# Reading a minibinder interface on a bacterial monooxygenase

The starting design is an 85-residue minibinder that lays two helices against a mostly helical face of a bacterial antibiotic biosynthesis monooxygenase.

Target sequence: MQALIVVATIVAKAGAEQQVEHALQKLIAPTRMEAGCIQYVLHRDLDQPGVFVFIETWQSRELHAQHMQSAHLAEYGRSVSGLVESWDVKLLNSLA

Starting binder: NSNLTPEERREEDNAFARFLASNINSLIEVFLAVVEEGDKAGAKEVVKSLRVLAGRLEENPGDSPAALRKVKSTRELVDEYERSQ

Structure prediction before any mutation:
Amino acid sequence: MQALIVVATIVAKAGAEQQVEHALQKLIAPTRMEAGCIQYVLHRDLDQPGVFVFIETWQSRELHAQHMQSAHLAEYGRSVSGLVESWDVKLLNSLA
Amino acid sequence: NSNLTPEERREEDNAFARFLASNINSLIEVFLAVVEEGDKAGAKEVVKSLRVLAGRLEENPGDSPAALRKVKSTRELVDEYERSQ
């Protein structure tokens, strides 16, 4: 069974970098407790202080879909309302 | 946050509605992919997630008529799929 790889990029608005980082960090523990979460690691871009990247591994697309409707992700979304410039989510199969 | 002006609170509500709508759009892409692959069990699970998100957007539409249209179109999509099963 091939695991799902997810790369999520979040860009905070200027001046909101610390608030967004804090909110993203709060996602980590509840997400790692979800069924199907294999890896969930937050990164910050080396050069752009408002750009954050989650690199994630999930057992399946369906278990990741449950994450996308989870209460803790909704709470995150409310907590950063108006503070995020953009976000992007890529769902990937590993080729190697 | 009780310290927000009414306009700032309105903007937060609208931003949250956009966040929910974006998550719905992402899950619709997953739904369409799993349906095309013939993964009936996967499709049923994504439908459940889409219904939860649609409910949240309906409860949190901000000032956006587009949010309520997204709720309706999402429900129509998943209802049609379930009727075809």
């Amino acid at each position: 069974m091939q695991a799902l790889i997810v790369v999520a990029t979040i860009v905070a608005k200027a001046g909101a970098e610390q608030q967004v980082e804090h909110a993203l960090q709060k996602l980590i523990a509840p997400t790692r407790m979800e069924a199907g979460c294999i890896q969930y690691v937050l990164h910050r871009d080396l050069d752009q202080p408002g750009v954050f990247v989650f690199i994630e591994t999930w057992q399946s697309r369906e278990l990741h879909a449950q994450h996308m409707q989870s209460a803790h992700l909704a709470e995150y979304g409310r907590s950063v309302s108006g503070l995020v410039e953009s976000w992007d989510v890529k769902l990937l199969n590993s080729l190697a | 946050n009780s310290n927000l002006t009414p306009e700032e609170r309105r903007e937060e509500d609208n931003a949250f509605a956009r966040f929910l709508a974006s998550n719905i759009n992402s899950l619709i892409e997953v739904f369409l992919a799993v349906v095309e692959e013939g993964d009936k069990a996967g499709a049923k699970e994504v439908v459940k997630s889409l219904r939860v998100l649609a409910g949240r957007l309906e409860e949190n539409p901000g000032d956006s008529p587009a949010a309520l249209r997204k709720v309706k179109s999402t429900r129509e999509l998943v209802d049609e799929y379930e009727r075809s099963q």

On binder helix 1, F16 lies against target G77 and R78, while F19 sits among target L73, Y76, G77 and W87. The helix continues past target M68 and A65 to R61. Helix 2 covers target E62, A65 and Q69, with binder R56 hydrogen bonding to the backbone of Q69.

All structures and binding effects here are computed, not measured. Each mutant is built on and compared with the template, meaning the best design so far.

## 1. V52H

Binder V52, on helix 2, rests against target Q69. The complex with the V52H variant is predicted to be far weaker than the template's. The binder can no longer be placed reliably, so the histidine's contacts are unknown. Its larger, polar ring may fit poorly where a compact nonpolar group sat.

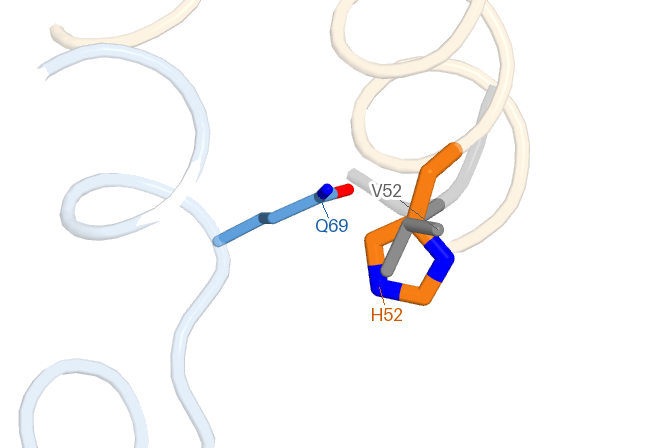
V52H beside target Q69, with the old side chain in gray, the new one in orange and the target's residues in blue. Here and below, any dashes link polar atoms that lie close in one sampled model; the description keeps to bonds found in a majority of the models.

## 2. E45D

E45, also on binder helix 2, lies against target E62. The E45D variant is expected to bind much less strongly, and no dependable bound structure emerges. Aspartate holds the same charge on a shorter arm, possibly leaving it less freedom to turn away from the target's carboxylate.

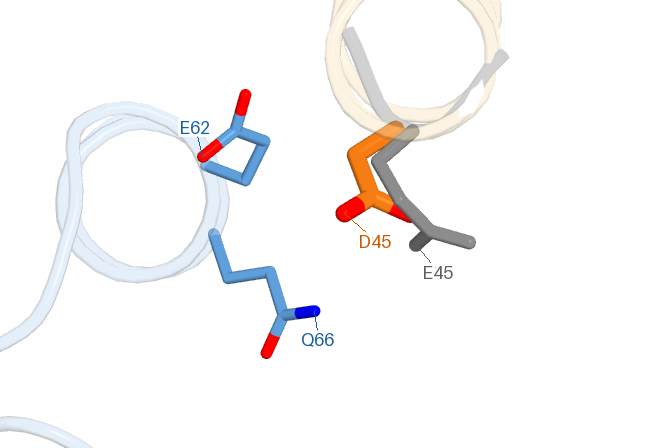
E45D laid onto the template's pose, with target E62 and Q66.

## 3. D39H+V52D

Binder D39 sits in a loop near the similarly charged target E62, and V52 touches target Q69. The predicted consequence of D39H+V52D is greatly weakened binding, with no clear docking arrangement. Losing the nonpolar valine could hurt here as in V52H, but the two substitutions cannot be judged separately.

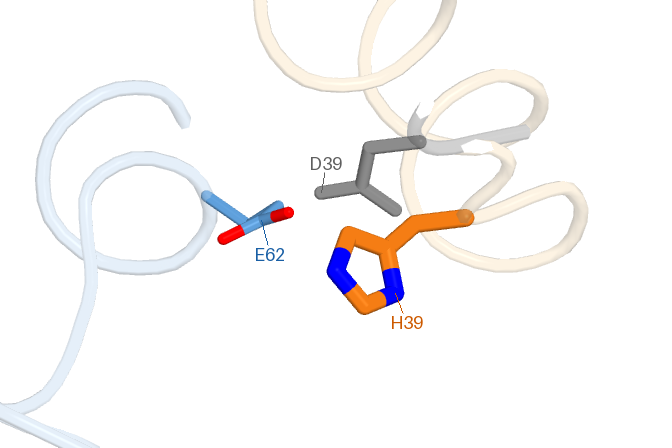
The D39H substitution near target E62.

## 4. A15N

A15, on binder helix 1, meets S81 in a target loop. The modelled complex with A15N is far less tight than the template's. Its geometry is uncertain, but a spot that suits a methyl group may lack room for a polar amide.

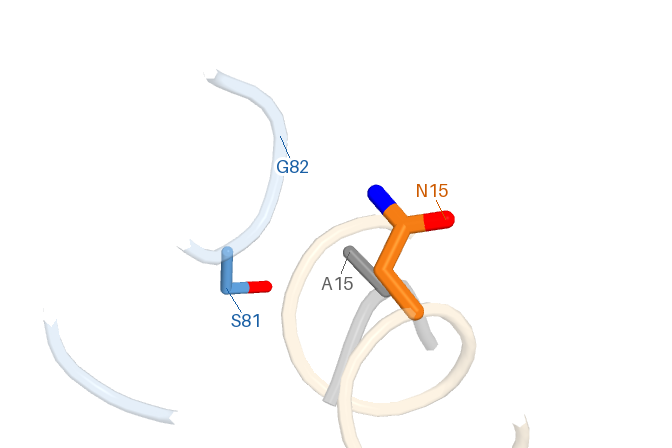
A15N with target S81 and G82.

## 5. A33R

Further along helix 1, binder A33 only grazes target R61. The A33R variant is predicted to bind much less strongly. The new arginine makes just as little contact, so packing does not explain the drop. Repulsion between the two positive side chains is a plausible cause.

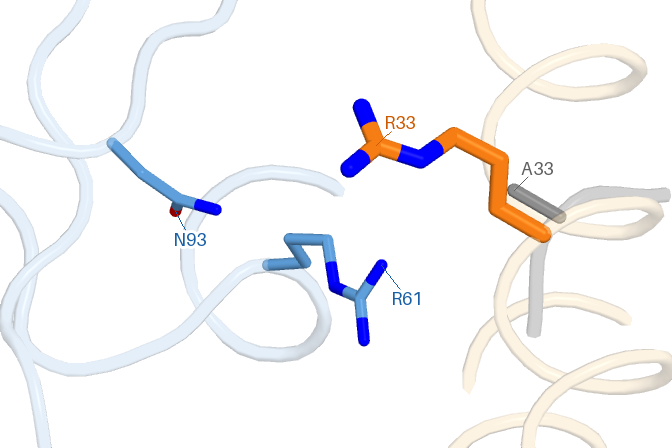
A33R with target R61 and N93.

## 6. E12I

Binder E12, early in helix 1, leans on target S81. The computed consequence of E12I is a large loss of binding. There is no trustworthy structure to inspect, though a bulky, branched hydrophobe may be awkward beside this polar loop residue.

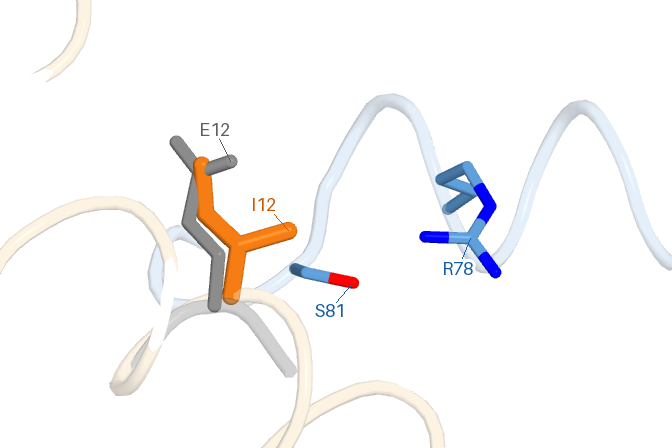
E12I laid onto the template's pose, with target R78 and S81.

## 7. E37M

E37, at the far end of binder helix 1, forms a salt bridge with target R61. The target is predicted to hold the E37M variant less tightly than the template. Methionine is uncharged and hardly reaches R61. Removing a negative charge from the arginine's neighborhood probably contributes to the loss.

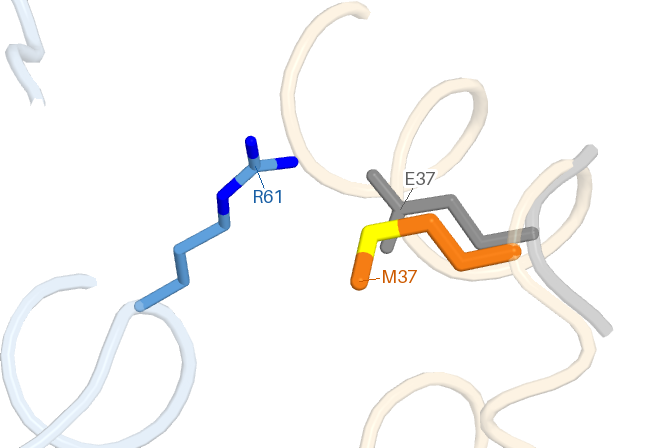
E37M next to target R61.

## 8. S49R

Binder S49, on helix 2, is tucked against target A65 and Q69. The S49R variant is expected to bind far less strongly. Its position on the target is unresolved, but crowding is a likely reason, since arginine needs much more space than serine between closely apposed helices.

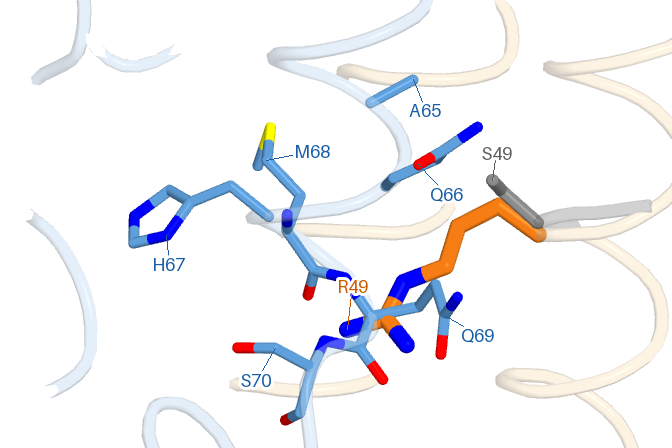
S49R laid onto the template's pose, with the target stretch from A65 to S70.

## 9. V30T

V30, on binder helix 1, contacts target R61. The predicted consequence of V30T is strengthened binding, and this mutant becomes the template. Threonine keeps the contact with nearly the same shape, and its hydroxyl may suit the charged arginine better than a methyl does. Binder E37 loses its salt bridge to R61, so that direct pairing appears dispensable here.

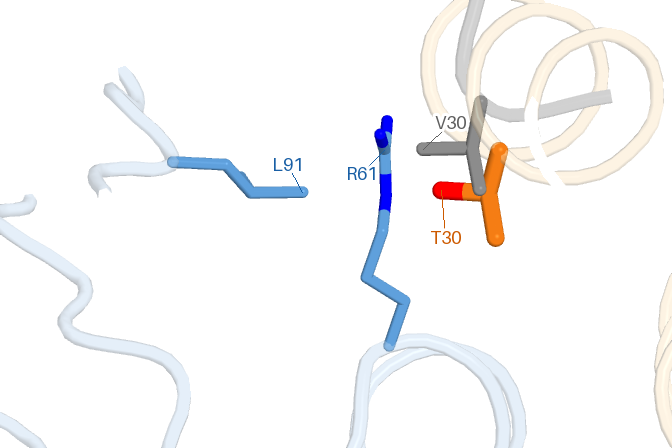
V30T with target R61 and L91.

## 10. S26I

Binder S26, on helix 1, makes only glancing contact with target M68. The complex with the S26I variant is predicted to be far tighter than the template's, and the substitution is carried forward. Isoleucine reaches V89 and L91 on a target strand. The gain probably comes from burying a hydrophobic patch that serine was too small and polar to cover.

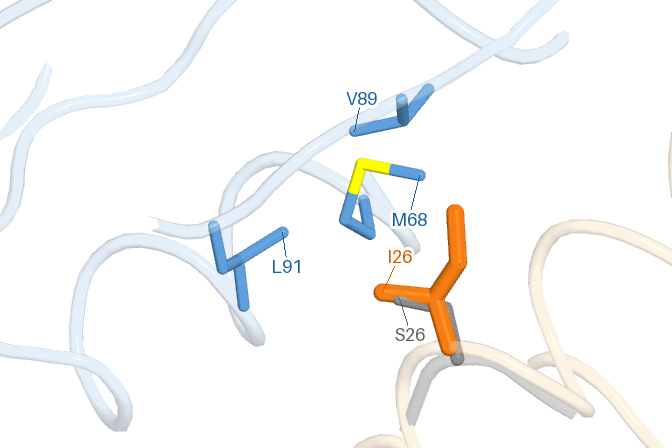
S26I with target M68, V89 and L91.

## 11. E12S

In the new template, binder E12 still lies against target S81. The E12S variant is expected to bind about as strongly and is not kept. Serine scarcely meets S81, and binder N60 loses a hydrogen bond to target R78. Neither contact seems essential in this background.

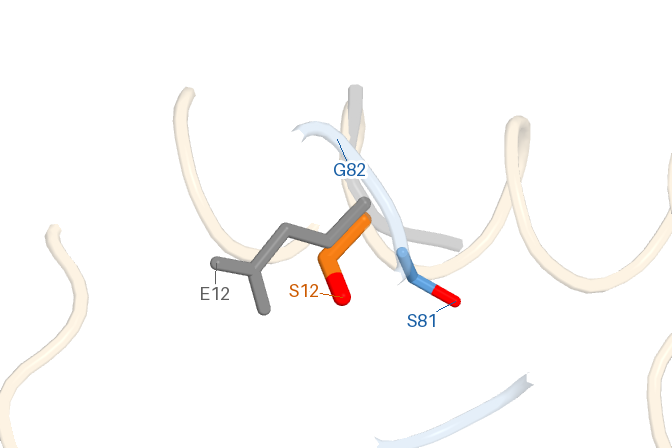
E12S with target S81 and G82.

## 12. E29N+L53Q

Binder E29, on helix 1, brushes target R61, while L53, on helix 2, rests on target Q69. The computed consequence of E29N+L53Q is roughly preserved binding, so the template stays. N29 remains peripheral, and Q53 keeps the contact with Q69. Both substitutions may simply be tolerated, although opposing effects could cancel. Binder E37 also ends up near the like charge of target E62.

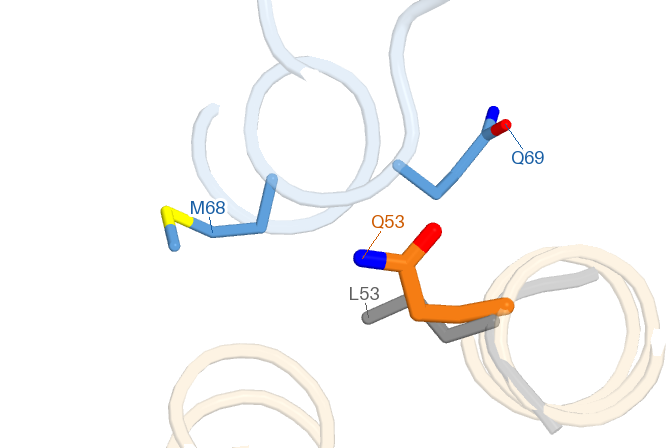
The L53Q substitution with target M68 and Q69.

## 13. L27V+G42A

L27, on binder helix 1, sits against target A65 and M68, and G42, on helix 2, is only just in reach of target E62. The modelled complex with L27V+G42A is tighter, and both substitutions enter the template. Valine keeps leucine's two partners with less bulk, while alanine now presses against E62. A closer fit could help, as could alanine's greater preference for helices, but neither substitution is tested alone.

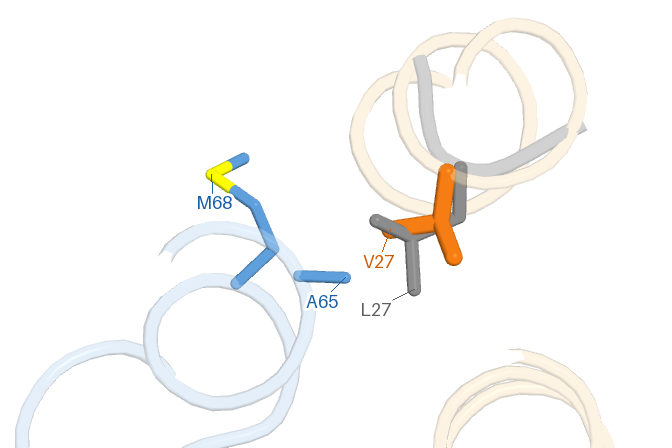
The L27V substitution with target A65 and M68.

## 14. T30Q

By this point, binder T30 both touches target R61 and hydrogen bonds to it. The T30Q variant is predicted to bind about as strongly, so threonine stays. Glutamine hydrogen bonds to target R61 and H64 and reaches L91. Elsewhere, binder A33 and V34 meet target R61 and binder E45 meets target E62, while binder D39 moves clear of E62. However, binder F19 loses its contact with target W87. The gains may be offset by that loss, or by the cost of ordering a flexible side chain.

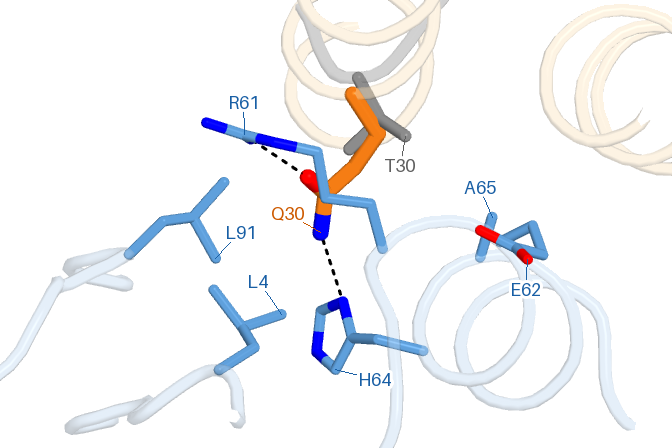
T30Q with nearby target residues, including R61, H64 and L91.

## 15. E12A

This substitution trims binder E12, the neighbor of target S81, to a methyl group. The predicted consequence of E12A is essentially unchanged binding, and the template is retained. Alanine still touches S81 and adds a backbone hydrogen bond to it. Together with E12S, this suggests that the charge is unnecessary. Isoleucine's problem may have been shape, though it was tried on an earlier template.

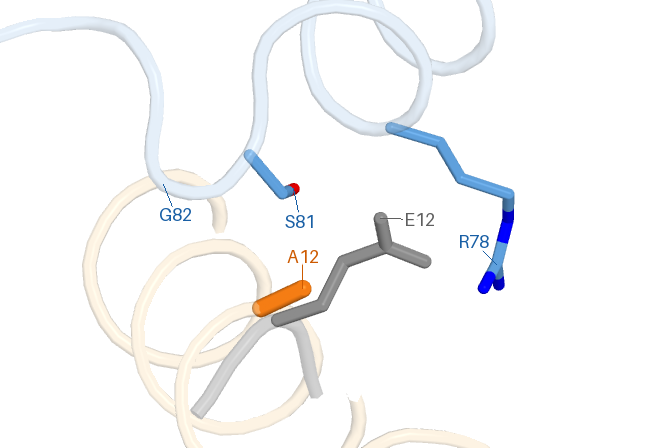
E12A with target R78, S81 and G82.

## 16. S22D

Binder S22, on helix 1, lies against W87 on a target strand and hydrogen bonds to it. The complex with S22D is computed to be about as tight as the template's, and the substitution is not adopted. Aspartate keeps the contact without the hydrogen bond, while binder I26 gains a contact with W87 that may compensate.

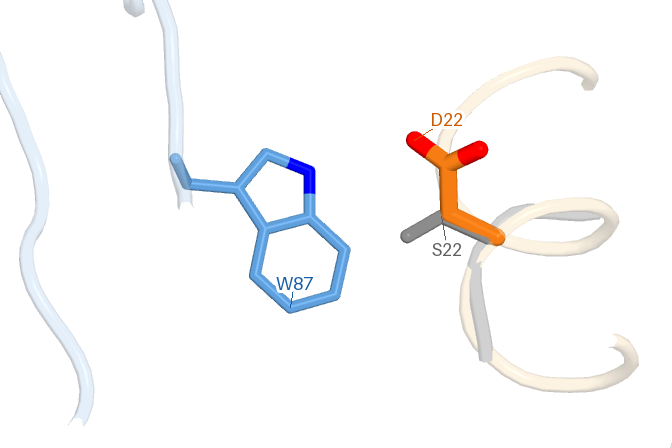
S22D beside target W87.

## 17. S22G

Here binder S22, the hydrogen bond partner of target W87, loses its side chain altogether. The S22G variant is expected to bind about as strongly, leaving the template unchanged. Glycine has little contact with W87, but binder I26 again moves against it, and binder V46 meets target A65. Both mutants at position 22 suggest that the hydrogen bond is either minor or readily replaced by nearby packing.

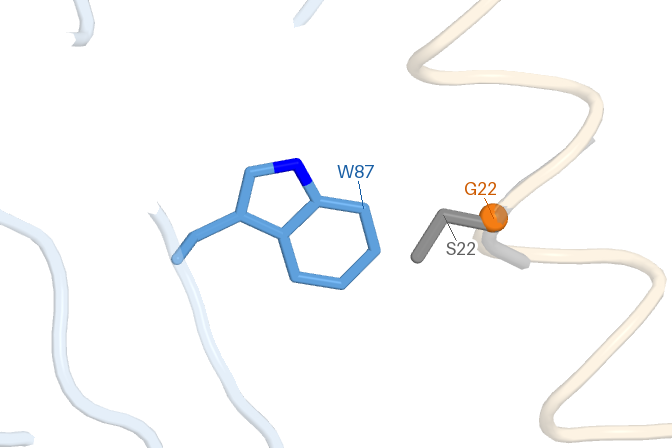
S22G beside target W87.

## What this target wants from a binder

The best design overall is mutant 13, which carries S26I+L27V+V30T+G42A. It has a confidently modelled interface and is predicted to bind far more strongly than the start.

Final binder: NSNLTPEERREEDNAFARFLASNINIVIETFLAVVEEGDKAAAKEVVKSLRVLAGRLEENPGDSPAALRKVKSTRELVDEYERSQ

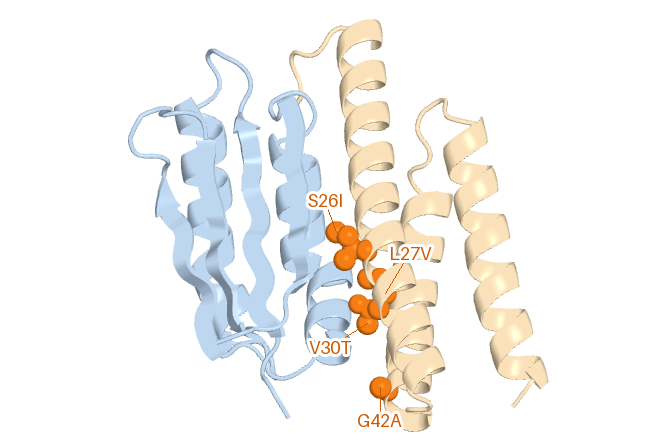
The whole final complex, with the target in pale blue, the binder in pale orange and the side chains that differ from the start as orange spheres.

The predictions favor a hydrophobic stripe along binder helix 1. The clearest evidence is for isoleucine at position 26, which covers target M68 and V89 in the final structure. Beside it, binder V27 meets target A65 and M68, and is favored as a pair with A42 on helix 2. Binder F16 and F19 supply aromatic packing, N23 and R56 hydrogen bond to the target backbone, and D13 forms a salt bridge with target R78. Those five were never varied, so their roles rest on the modelled structure alone.

Near target R61, the predictions favor a neutral polar residue, threonine or glutamine, at binder position 30. They also prefer glutamate to methionine at 37 and alanine to arginine at 33. Binder position 22 is permissive, position 12 accepts small side chains, and N29 and Q53 are tolerated together.

Where the surfaces come close, the predictions favor keeping binder A15 and S49 small and V52 compact and nonpolar. They also argue against isoleucine at 12 and aspartate at 45. Extra polar contacts do not reliably improve predicted binding, and the largest gain accompanies a nonpolar side chain reaching the target's hydrophobic strand.